# Mutating a minibinder against a type 12 methyltransferase

The target is methyltransferase type 12 from Micromonosporaceae.

Target sequence: MTDDALRATARDLATRSLEAGDDTGWFEELYAAARDGRAVVPWADLAPFPGLVERARPGSGRAVVVGCGLGDDAEFLASLGWSVTAFDVSPTAVAAARERFPDSKVDYLAADLLDLPSVWSFDLVVEVFTVQVLTGGARERAIAAVAGLVASGGTLQVLARHREDDGDPGRMPWPLTRAEMASFAAHGLTAVTVEDYLDGEEPPVRRWYGEFTRPS

Starting minibinder: MRRRRFRVLREVDLGGGVTVTVYELTPRAVAVVVEDEDGFILYQAYRPNRPRDFPRIIDEARRRAR

Folding the sequences together gives this model.
Amino acid sequence: MTDDALRATARDLATRSLEAGDDTGWFEELYAAARDGRAVVPWADLAPFPGLVERARPGSGRAVVVGCGLGDDAEFLASLGWSVTAFDVSPTAVAAARERFPDSKVDYLAADLLDLPSVWSFDLVVEVFTVQVLTGGARERAIAAVAGLVASGGTLQVLARHREDDGDPGRMPWPLTRAEMASFAAHGLTAVTVEDYLDGEEPPVRRWYGEFTRPS
Amino acid sequence: MRRRRFRVLREVDLGGGVTVTVYELTPRAVAVVVEDEDGFILYQAYRPNRPRDFPRIIDEARRRAR
Repeated sequence: MTDDALRATARDLATRSLEAGDDTGWFEELYAAARDGRAVVPWADLAPFPGLVERARPGSGRAVVVGCGLGDDAEFLASLGWSVTAFDVSPTAVAAARERFPDSKVDYLAADLLDLPSVWSFDLVVEVFTVQVLTGGARERAIAAVAGLVASGGTLQVLARHREDDGDPGRMPWPLTRAEMASFAAHGLTAVTVEDYLDGEEPPVRRWYGEFTRPS
Repeated sequence: MRRRRFRVLREVDLGGGVTVTVYELTPRAVAVVVEDEDGFILYQAYRPNRPRDFPRIIDEARRRAR
């Protein structure tokens, strides 16, 4: 059986999901297709993101990885001493992460960033490339939700693709503007830095790094 | 895959085209990767960078990769 859904790209699946009013359902569709050999997850490098590797610090508190995918960033943070919770909206991604790391102490669970438990609070919040796959009101709510996870005295680290404030928003993944990066601070956080950089890809991709803290 | 950008701290040939490689991610963290000759990952883990532990984490990776 061959149909367009079996060969759909991440962008095509995202478009159909958004047209149906479902901001996140396409993630599960993509991971399920990849599990079955019908698609490739384009961001699944089977390694922690280099920008995170360069900026992460050892710790012993509670950390959360927002949109954990196949688990590499979460496992990396755990190796630095953090007590890690890692969630993704895709149950298939979560199952794959658990299978990849069967002896891990990371707490993997399926959860929707746009509908999280209000009691969740963490000393370190890491968001890599998750907000950038949402647009409009969903993005605004996602930024608020991510910021809301940061405990008193805690830190948020955000990595995303960059665009200029007046630049073309393009297509998925939709890069963030400086204003959007700064907007994490609108939720009771203080910006430590919001900086753009060119990564080591060929050709280089311009990225944001944002670091924020919640005053004690 | 970007593992080739990381410094290799150990590499052990398990025979049959299978290798275990320990990559330095940071001064504090390593990746332990078991791959077959086609480059498929049979096992992967992230561990503290403690050279005293490398024999143990390599042996664990060997057992887990089956």

All structures and binding effects described here are inferred by computation, and none has been observed experimentally.

## Trial 1: Thr26Asp

Thr26, on the binder's second strand, rests against Val53 and Phe76, two helical residues of the target. The Thr26Asp variant is predicted to perform worse than the starting design, which remains the working design.

No reliable bound arrangement emerges for the variant. Threonine has a methyl group to offer these nonpolar neighbors, whereas aspartate brings a charge that is costly to shield from water, a likely source of the trouble.

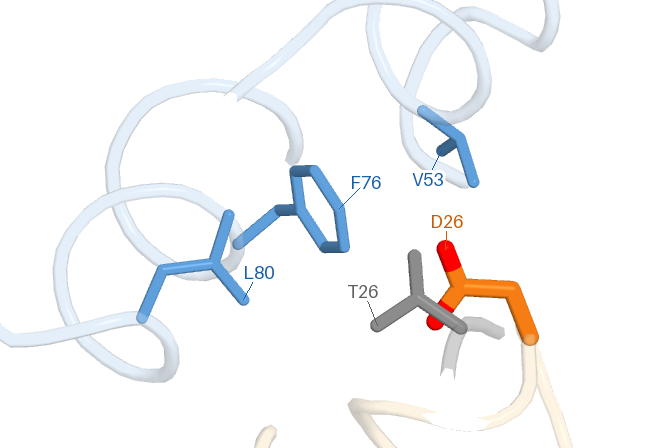
Thr26Asp near target Val53, Phe76 and Leu80, with the old side chain in gray, the new one in orange and target residues in blue. These views use one predicted model apiece and draw its polar contacts as dashes; the description keeps to bonds found in a majority of the models.

## Trial 2: Arg3Ile

Arg3, in the binder's N-terminal loop, only grazes target Leu46. With Arg3Ile, predicted binding is greatly improved, and the variant becomes the working design.

Ile3 packs against target Ala47, and the neighboring binder residue Arg2 gains packing and a salt bridge with target Asp45. A compact hydrophobic side chain probably suits this nonpolar stretch of target loop better than a long, charged one, and it may also help position Arg2.

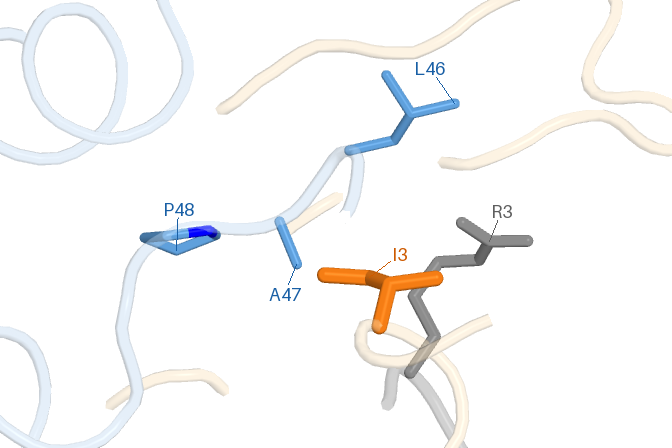
Arg3Ile beside target Leu46, Ala47 and Pro48.

## Trial 3: Arg2Thr + Ile41Gly

Binder Arg2 lies against target Asp45 and forms salt bridges with both Asp45 and Glu201. Ile41, in another binder loop, touches target Leu46. The predicted outcome of Arg2Thr + Ile41Gly is no real change in binding, and neither mutation is kept.

Thr2 settles against target Ala47, while Gly41 has no lasting contact. The binder's Arg5 also loses its salt bridge to Glu201, and its Gln44 loses a hydrogen bond to target Arg100. The contacts do not explain why so much can go at no apparent cost. Exposed salt bridges often contribute little, and the new packing may compensate.

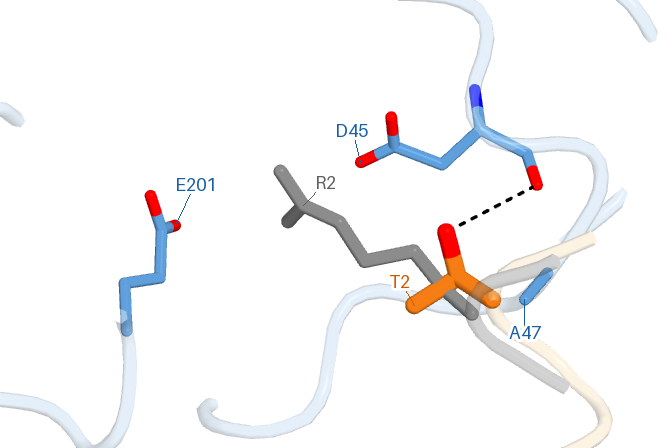
Arg2Thr with target Asp45, Ala47 and Glu201.

## Trial 4: Tyr46Phe

Tyr46, on the binder's fourth strand, nestles among target Pro48, Asp72, Glu75, Phe76 and Phe101, and hydrogen-bonds to Asp72. Following Tyr46Phe, the complex is predicted to be much less stable, so the tyrosine stays.

The variant cannot be placed on the target with confidence. Phenylalanine keeps the ring and lacks only the hydroxyl, which points to the hydrogen bond as important. Without it, Asp72 may be left partly buried with no polar partner.

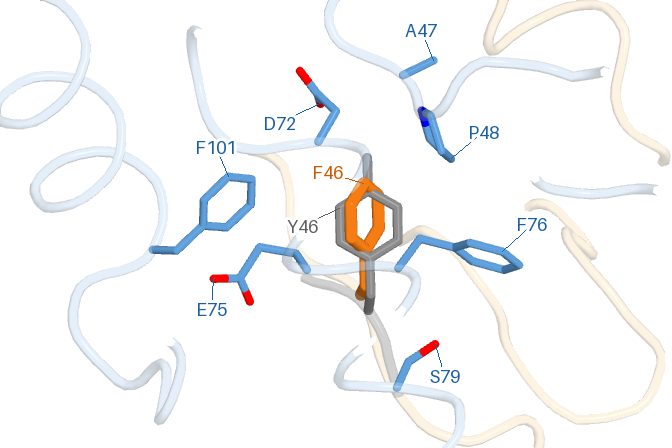
Tyr46Phe among target Ala47, Pro48, Asp72, Glu75, Phe76, Ser79 and Phe101.

## Trial 5: Ile3Val + Arg5Pro

In the binder's N-terminal loop, Ile3 contacts target Ala47 and Arg5 pairs with target Glu201. The Ile3Val + Arg5Pro variant performs far worse than the working design in the prediction and is set aside.

Its position on the target is uncertain. Valine shortens the hydrophobic reach toward Ala47, while proline removes a charge and restricts the backbone. Either could unsettle the loop, and the pair does not reveal which matters more.

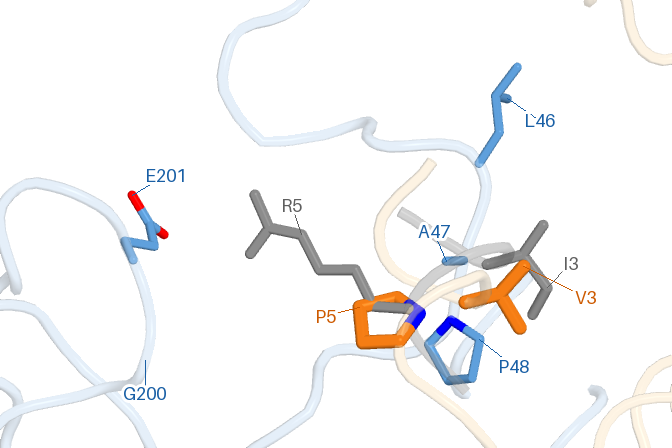
Ile3Val + Arg5Pro near target Leu46, Ala47, Pro48, Gly200 and Glu201.

## Trial 6: Ile41Trp + Tyr46Thr

Binder Ile41 touches target Leu46, and binder Tyr46 fills the site around target Asp72 and Phe76. If Ile41Trp + Tyr46Thr were made, binding would probably be severely compromised. The working design is unchanged.

No convincing complex is modelled. Threonine has a hydroxyl, but it is probably too short to reach Asp72 or replace the ring's packing. The bulky tryptophan may add problems of its own, though its effect cannot be separated here.

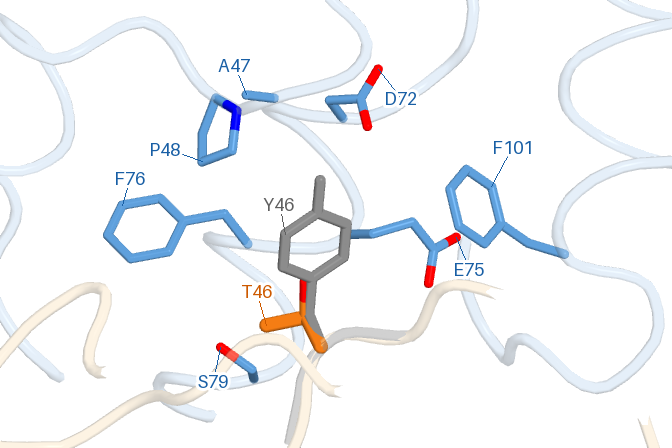
Tyr46Thr, overlaid on the earlier design's pose, with target Ala47, Pro48, Asp72, Glu75, Phe76, Ser79 and Phe101.

## Trial 7: Arg5Val + Thr26Asp

Binder Arg5 makes a salt bridge to target Glu201, and in the working design Thr26 leans on target Phe76. The computed outcome of Arg5Val + Thr26Asp is a large loss of binding, and both mutations are dropped.

Again there is no dependable pose. Thr26Asp was unfavorable alone in trial 1, so a charge beside Phe76 is a plausible contributor. Valine cannot pair with Glu201, but the cost of that is unclear, since the same salt bridge vanished in trial 3 with no net penalty.

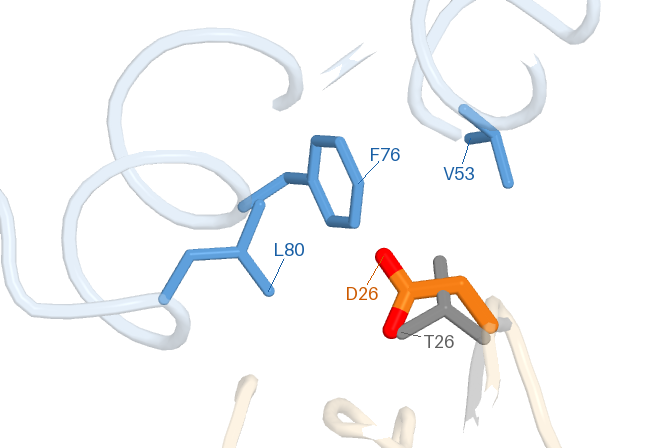
Thr26Asp, overlaid on the earlier design's pose, near target Val53, Phe76 and Leu80.

## Trial 8: Tyr23Glu

Tyr23 sits on the binder's second strand and has no persistent contact with the target. After Tyr23Glu, the modelled complex is far less stable, and the mutation is not carried forward.

Glu23 makes no steady contact either, yet binder Arg2 loses its packing on target Asp45 and its salt bridges to Asp45 and Glu201. Given trial 3, those losses alone are an incomplete explanation. The tyrosine may support the binder's own fold, or the new negative charge may draw the arginine-rich N-terminus away from the target.

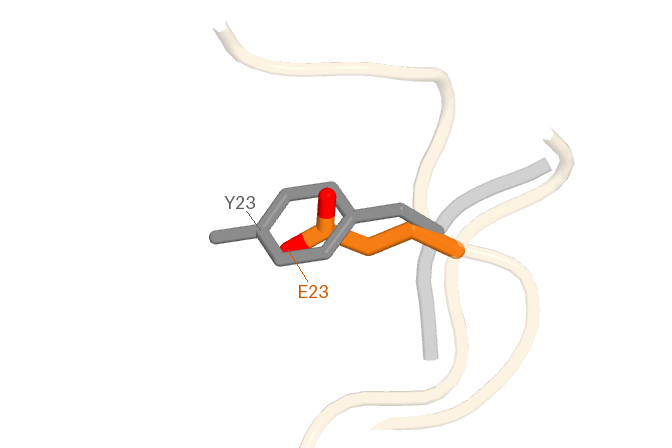
Tyr23Glu, with no target residue near enough to be drawn.

## Trial 9: Gln44Phe + Arg64Gln

Gln44, on the binder's fourth strand, hydrogen-bonds to the backbone of target Leu46 and to target Arg100. Arg64, in the binder's helix, forms a salt bridge with target Asp103. Against the target, Gln44Phe + Arg64Gln is expected to do far worse than the working design, which is retained.

The prediction settles on no trustworthy arrangement. A phenylalanine side chain cannot make glutamine's hydrogen bonds, and a neutral glutamine cannot replace arginine's charge. Losing either set of polar interactions could account for the result.

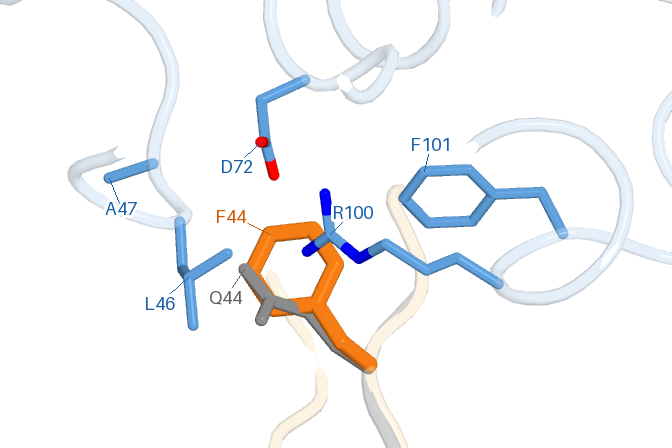
Gln44Phe, overlaid on the earlier design's pose, with target Leu46, Ala47, Asp72, Arg100 and Phe101.

## Trial 10: Leu25Ile + Thr26Asp

Leu25 and Thr26, neighbors on the binder's second strand, both press against target Phe76. Making Leu25Ile + Thr26Asp would probably weaken binding greatly, so neither is adopted.

Ile25 touches target Pro48, Val53 and Phe76, while Asp26 contacts Val53 and leaves Phe76. Binder Arg28 gains hydrogen bonds to the backbone of target Val53 and Ala56, along with packing on Leu80. Meanwhile, binder Arg5 loses Glu201 and binder Phe6 loses Val53.

New contacts do not guarantee a better interface. These may reflect a shift to accommodate the aspartate, although the isoleucine could share the blame.

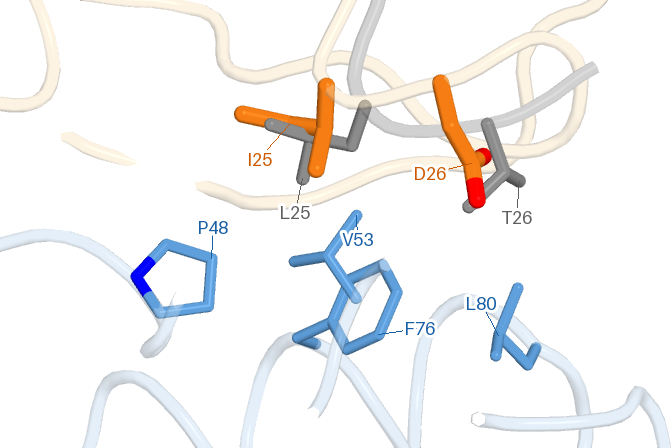
Leu25Ile + Thr26Asp with target Pro48, Val53, Phe76 and Leu80.

## Trial 11: Tyr46Leu

Binder Tyr46 combines packing on target Pro48, Asp72, Glu75, Phe76 and Phe101 with its hydrogen bond to Asp72. The predicted result of Tyr46Leu is a steep loss of binding, and tyrosine is kept.

The leucine variant has no well-defined placement. Together with the phenylalanine and threonine variants, this suggests that the site needs more than a hydrophobic group or a hydroxyl alone. Tyrosine supplies a broad ring that holds its hydroxyl within reach of Asp72.

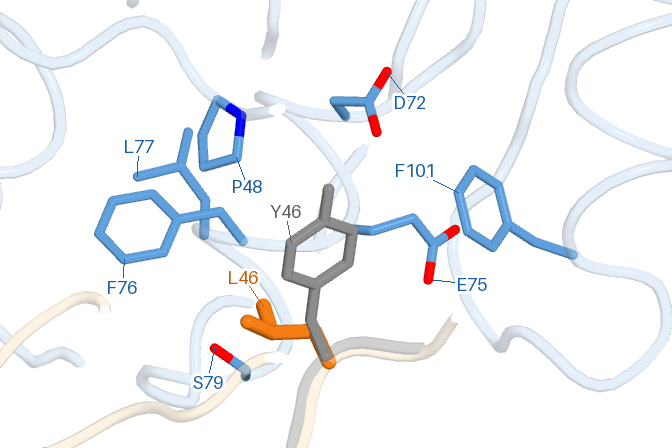
Tyr46Leu, overlaid on the earlier design's pose, among target Pro48, Asp72, Glu75, Phe76, Leu77, Ser79 and Phe101.

## Trial 12: Ala29Gln + Arg64Lys

Ala29, on the binder's third strand, sits against target Phe76, while binder Arg64 pairs with target Asp103. With Ala29Gln + Arg64Lys, the complex is computed to be much less stable, and the working design stands.

No credible pose is found. Glutamine may be too large and polar for the space beside Phe76. Lysine preserves the positive charge but differs from arginine in reach and hydrogen-bonding geometry, so it cannot be assumed harmless.

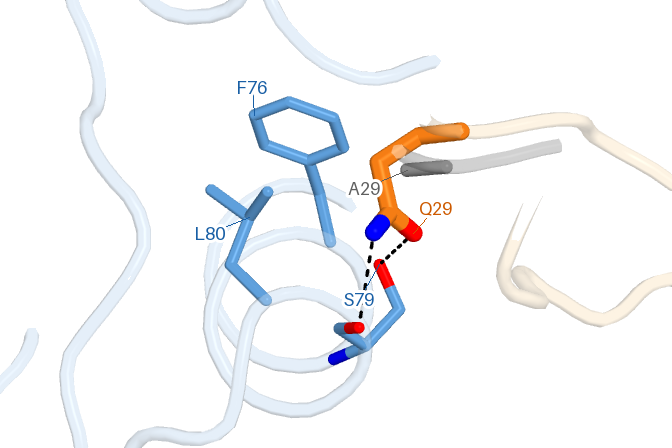
Ala29Gln next to target Phe76, Ser79 and Leu80.

## Trial 13: Arg28Asn

Arg28, in the loop between the binder's second and third strands, contacts target Pro58. The Arg28Asn variant is predicted to outperform the working design and takes its place, now carrying both Arg3Ile and Arg28Asn.

Asn28 keeps the contact with Pro58, and binder Ala29 gains packing on target Leu80. Asparagine is short and often comfortable in turns, so it may let this loop sit more snugly against the target's helix.

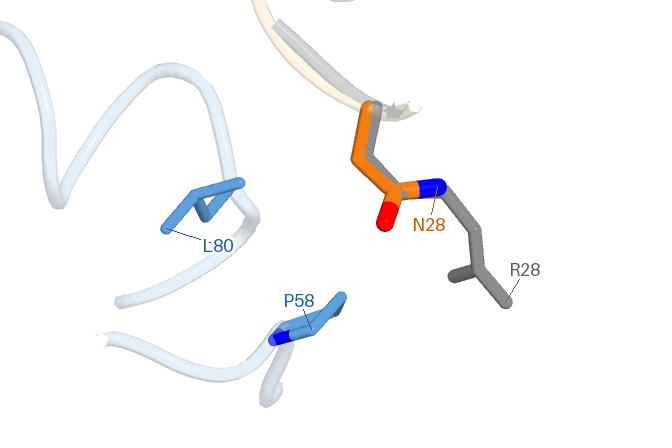
Arg28Asn near target Pro58 and Leu80.

## Trial 14: Met1Phe

Met1, at the tip of the binder's N-terminal loop, only brushes target Asp45 in the working design. If Met1Phe were made, binding would probably be about the same, so methionine is retained.

Phe1 packs against target Leu46. The pairing is chemically sensible, but chain ends tend to be mobile, and a contact there may be too loose to add much.

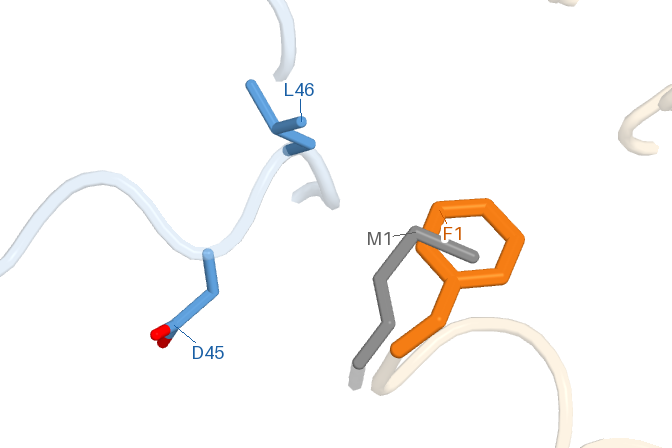
Met1Phe beside target Asp45 and Leu46.

## Trial 15: Met1Leu + Ile3Arg

Binder Met1 lies at the fringe of target Asp45, and binder Ile3 rests on target Ala47. Met1Leu + Ile3Arg, which restores the original residue at position 3, gives a predicted loss of binding. Neither mutation is kept.

Leu1 takes over the contact with Ala47, and Arg3 finds no steady partner. Binder Arg4 gains a salt bridge to target Asp45, a hydrogen bond to the backbone of Pro48 and packing on Pro50, while Arg2 loses its contacts with Asp45 and Glu201. The loop appears to rearrange. In light of trial 2, removing Ile3 is the likelier cause, though Met1Leu is untested alone.

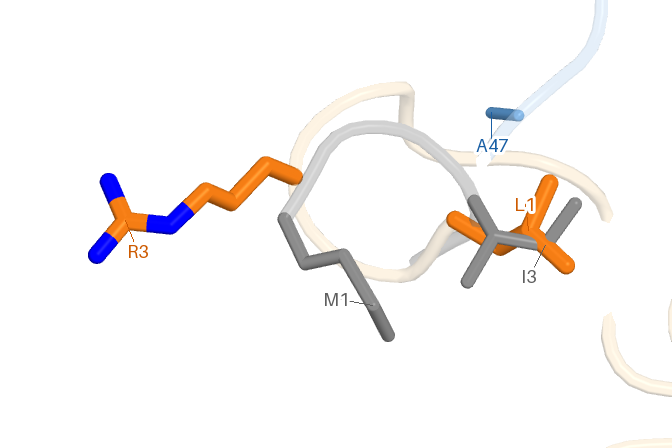
Met1Leu + Ile3Arg near target Ala47, with the old binder overlaid on the new pose.

## Trial 16: Arg2Lys + Phe6Tyr

In the binder's N-terminal loop, Arg2 packs on target Asp45 and bridges to Asp45 and Glu201, while Phe6 touches target Val53. Following Arg2Lys + Phe6Tyr, the complex is predicted to be more stable, and both mutations join the working design.

Lys2 and Tyr6 reproduce their predecessors' contacts, and binder Ala29 loses its touch on target Leu80. The contacts therefore leave the gain unexplained, and neither mutation can be credited alone. Both preserve the existing chemistry: a positive charge by the acidic residues and an aromatic ring on Val53.

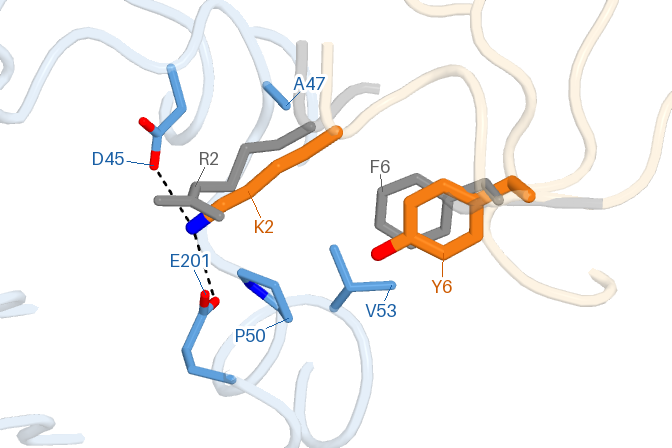
Arg2Lys + Phe6Tyr with target Asp45, Ala47, Pro50, Val53 and Glu201.

## Trial 17: Leu25Val

Leu25, on the binder's second strand, packs against target Phe76. The Leu25Val variant falls short of the working design in predicted binding, so leucine stays.

Val25 touches both Val53 and Phe76 on the target, but binder Tyr6 loses its contact with Val53. Isoleucine in trial 10 was accompanied by a similar exchange. Both residues branch close to the backbone, a shape that may disturb how positions 6 and 25 share this hydrophobic patch.

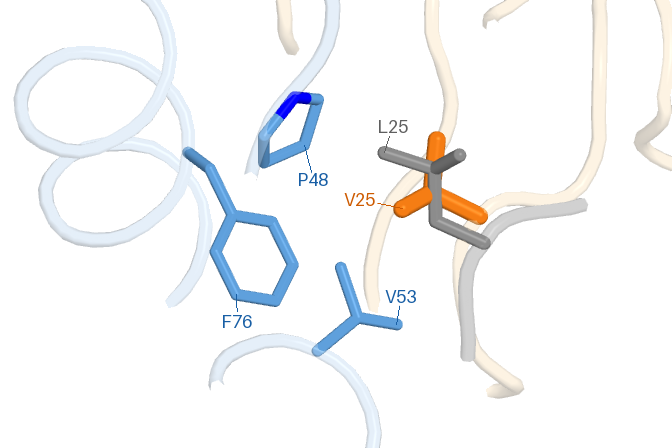
Leu25Val with target Pro48, Val53 and Phe76.

## Trial 18: Tyr6Phe + Arg47Tyr

Binder Tyr6 lies against target Val53, and Arg47, on the binder's fourth strand, only skims target Ser79. Making Tyr6Phe + Arg47Tyr would probably compromise binding, and the working design is left as it is.

Phe6 still packs on Val53, and Tyr47 remains in marginal contact with Ser79, so the contacts offer no clear cause. A preference for tyrosine at position 6 would agree with trial 16, but the change at position 47 could equally be responsible.

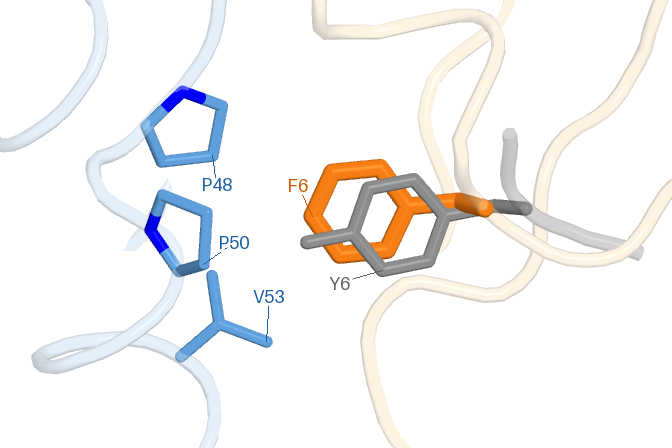
Tyr6Phe near target Pro48, Pro50 and Val53.

## The final design

The best design overall comes from trial 16 and carries Arg2Lys + Arg3Ile + Phe6Tyr + Arg28Asn. It is predicted to bind far better than the starting design, with a confidently modelled interface.

Final minibinder: MKIRRYRVLREVDLGGGVTVTVYELTPNAVAVVVEDEDGFILYQAYRPNRPRDFPRIIDEARRRAR

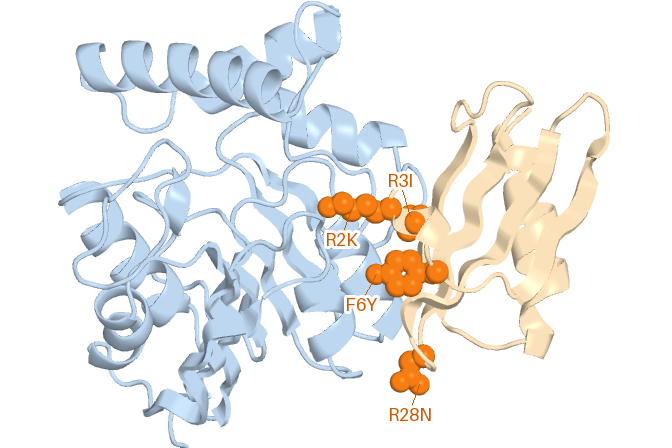
The whole final complex, with the target in pale blue, the binder in pale orange and side chains that differ from the start as orange spheres.

## What this target wants from a binder

The predictions favor a tyrosine at binder position 46, with its ring among target Pro48, Phe76 and Phe101 and a hydrogen bond to Asp72. Nearby, they favor uncharged packing on target Phe76 from binder Leu25, Thr26 and Ala29, and a short asparagine at position 28 beside target Pro58.

In the binder's N-terminal loop, the clearest predicted gain comes from hydrophobic Ile3 against target Ala47. The best design also places Tyr6 on target Val53 and Lys2 between target Asp45 and Glu201, although the charge at position 2 appears negotiable and position 1 shows little preference between methionine and phenylalanine. Binder Gln44, bonded to target Leu46 and Arg100, and binder Arg64, paired with target Asp103, are sensible to retain, with the caveat that each was changed only alongside another residue.

The predictions argue against replacing binder Tyr46, putting aspartate at position 26, shortening Leu25 to valine or returning arginine to position 3. They also disfavor glutamate in place of binder Tyr23, even though that position makes no steady contact with the target.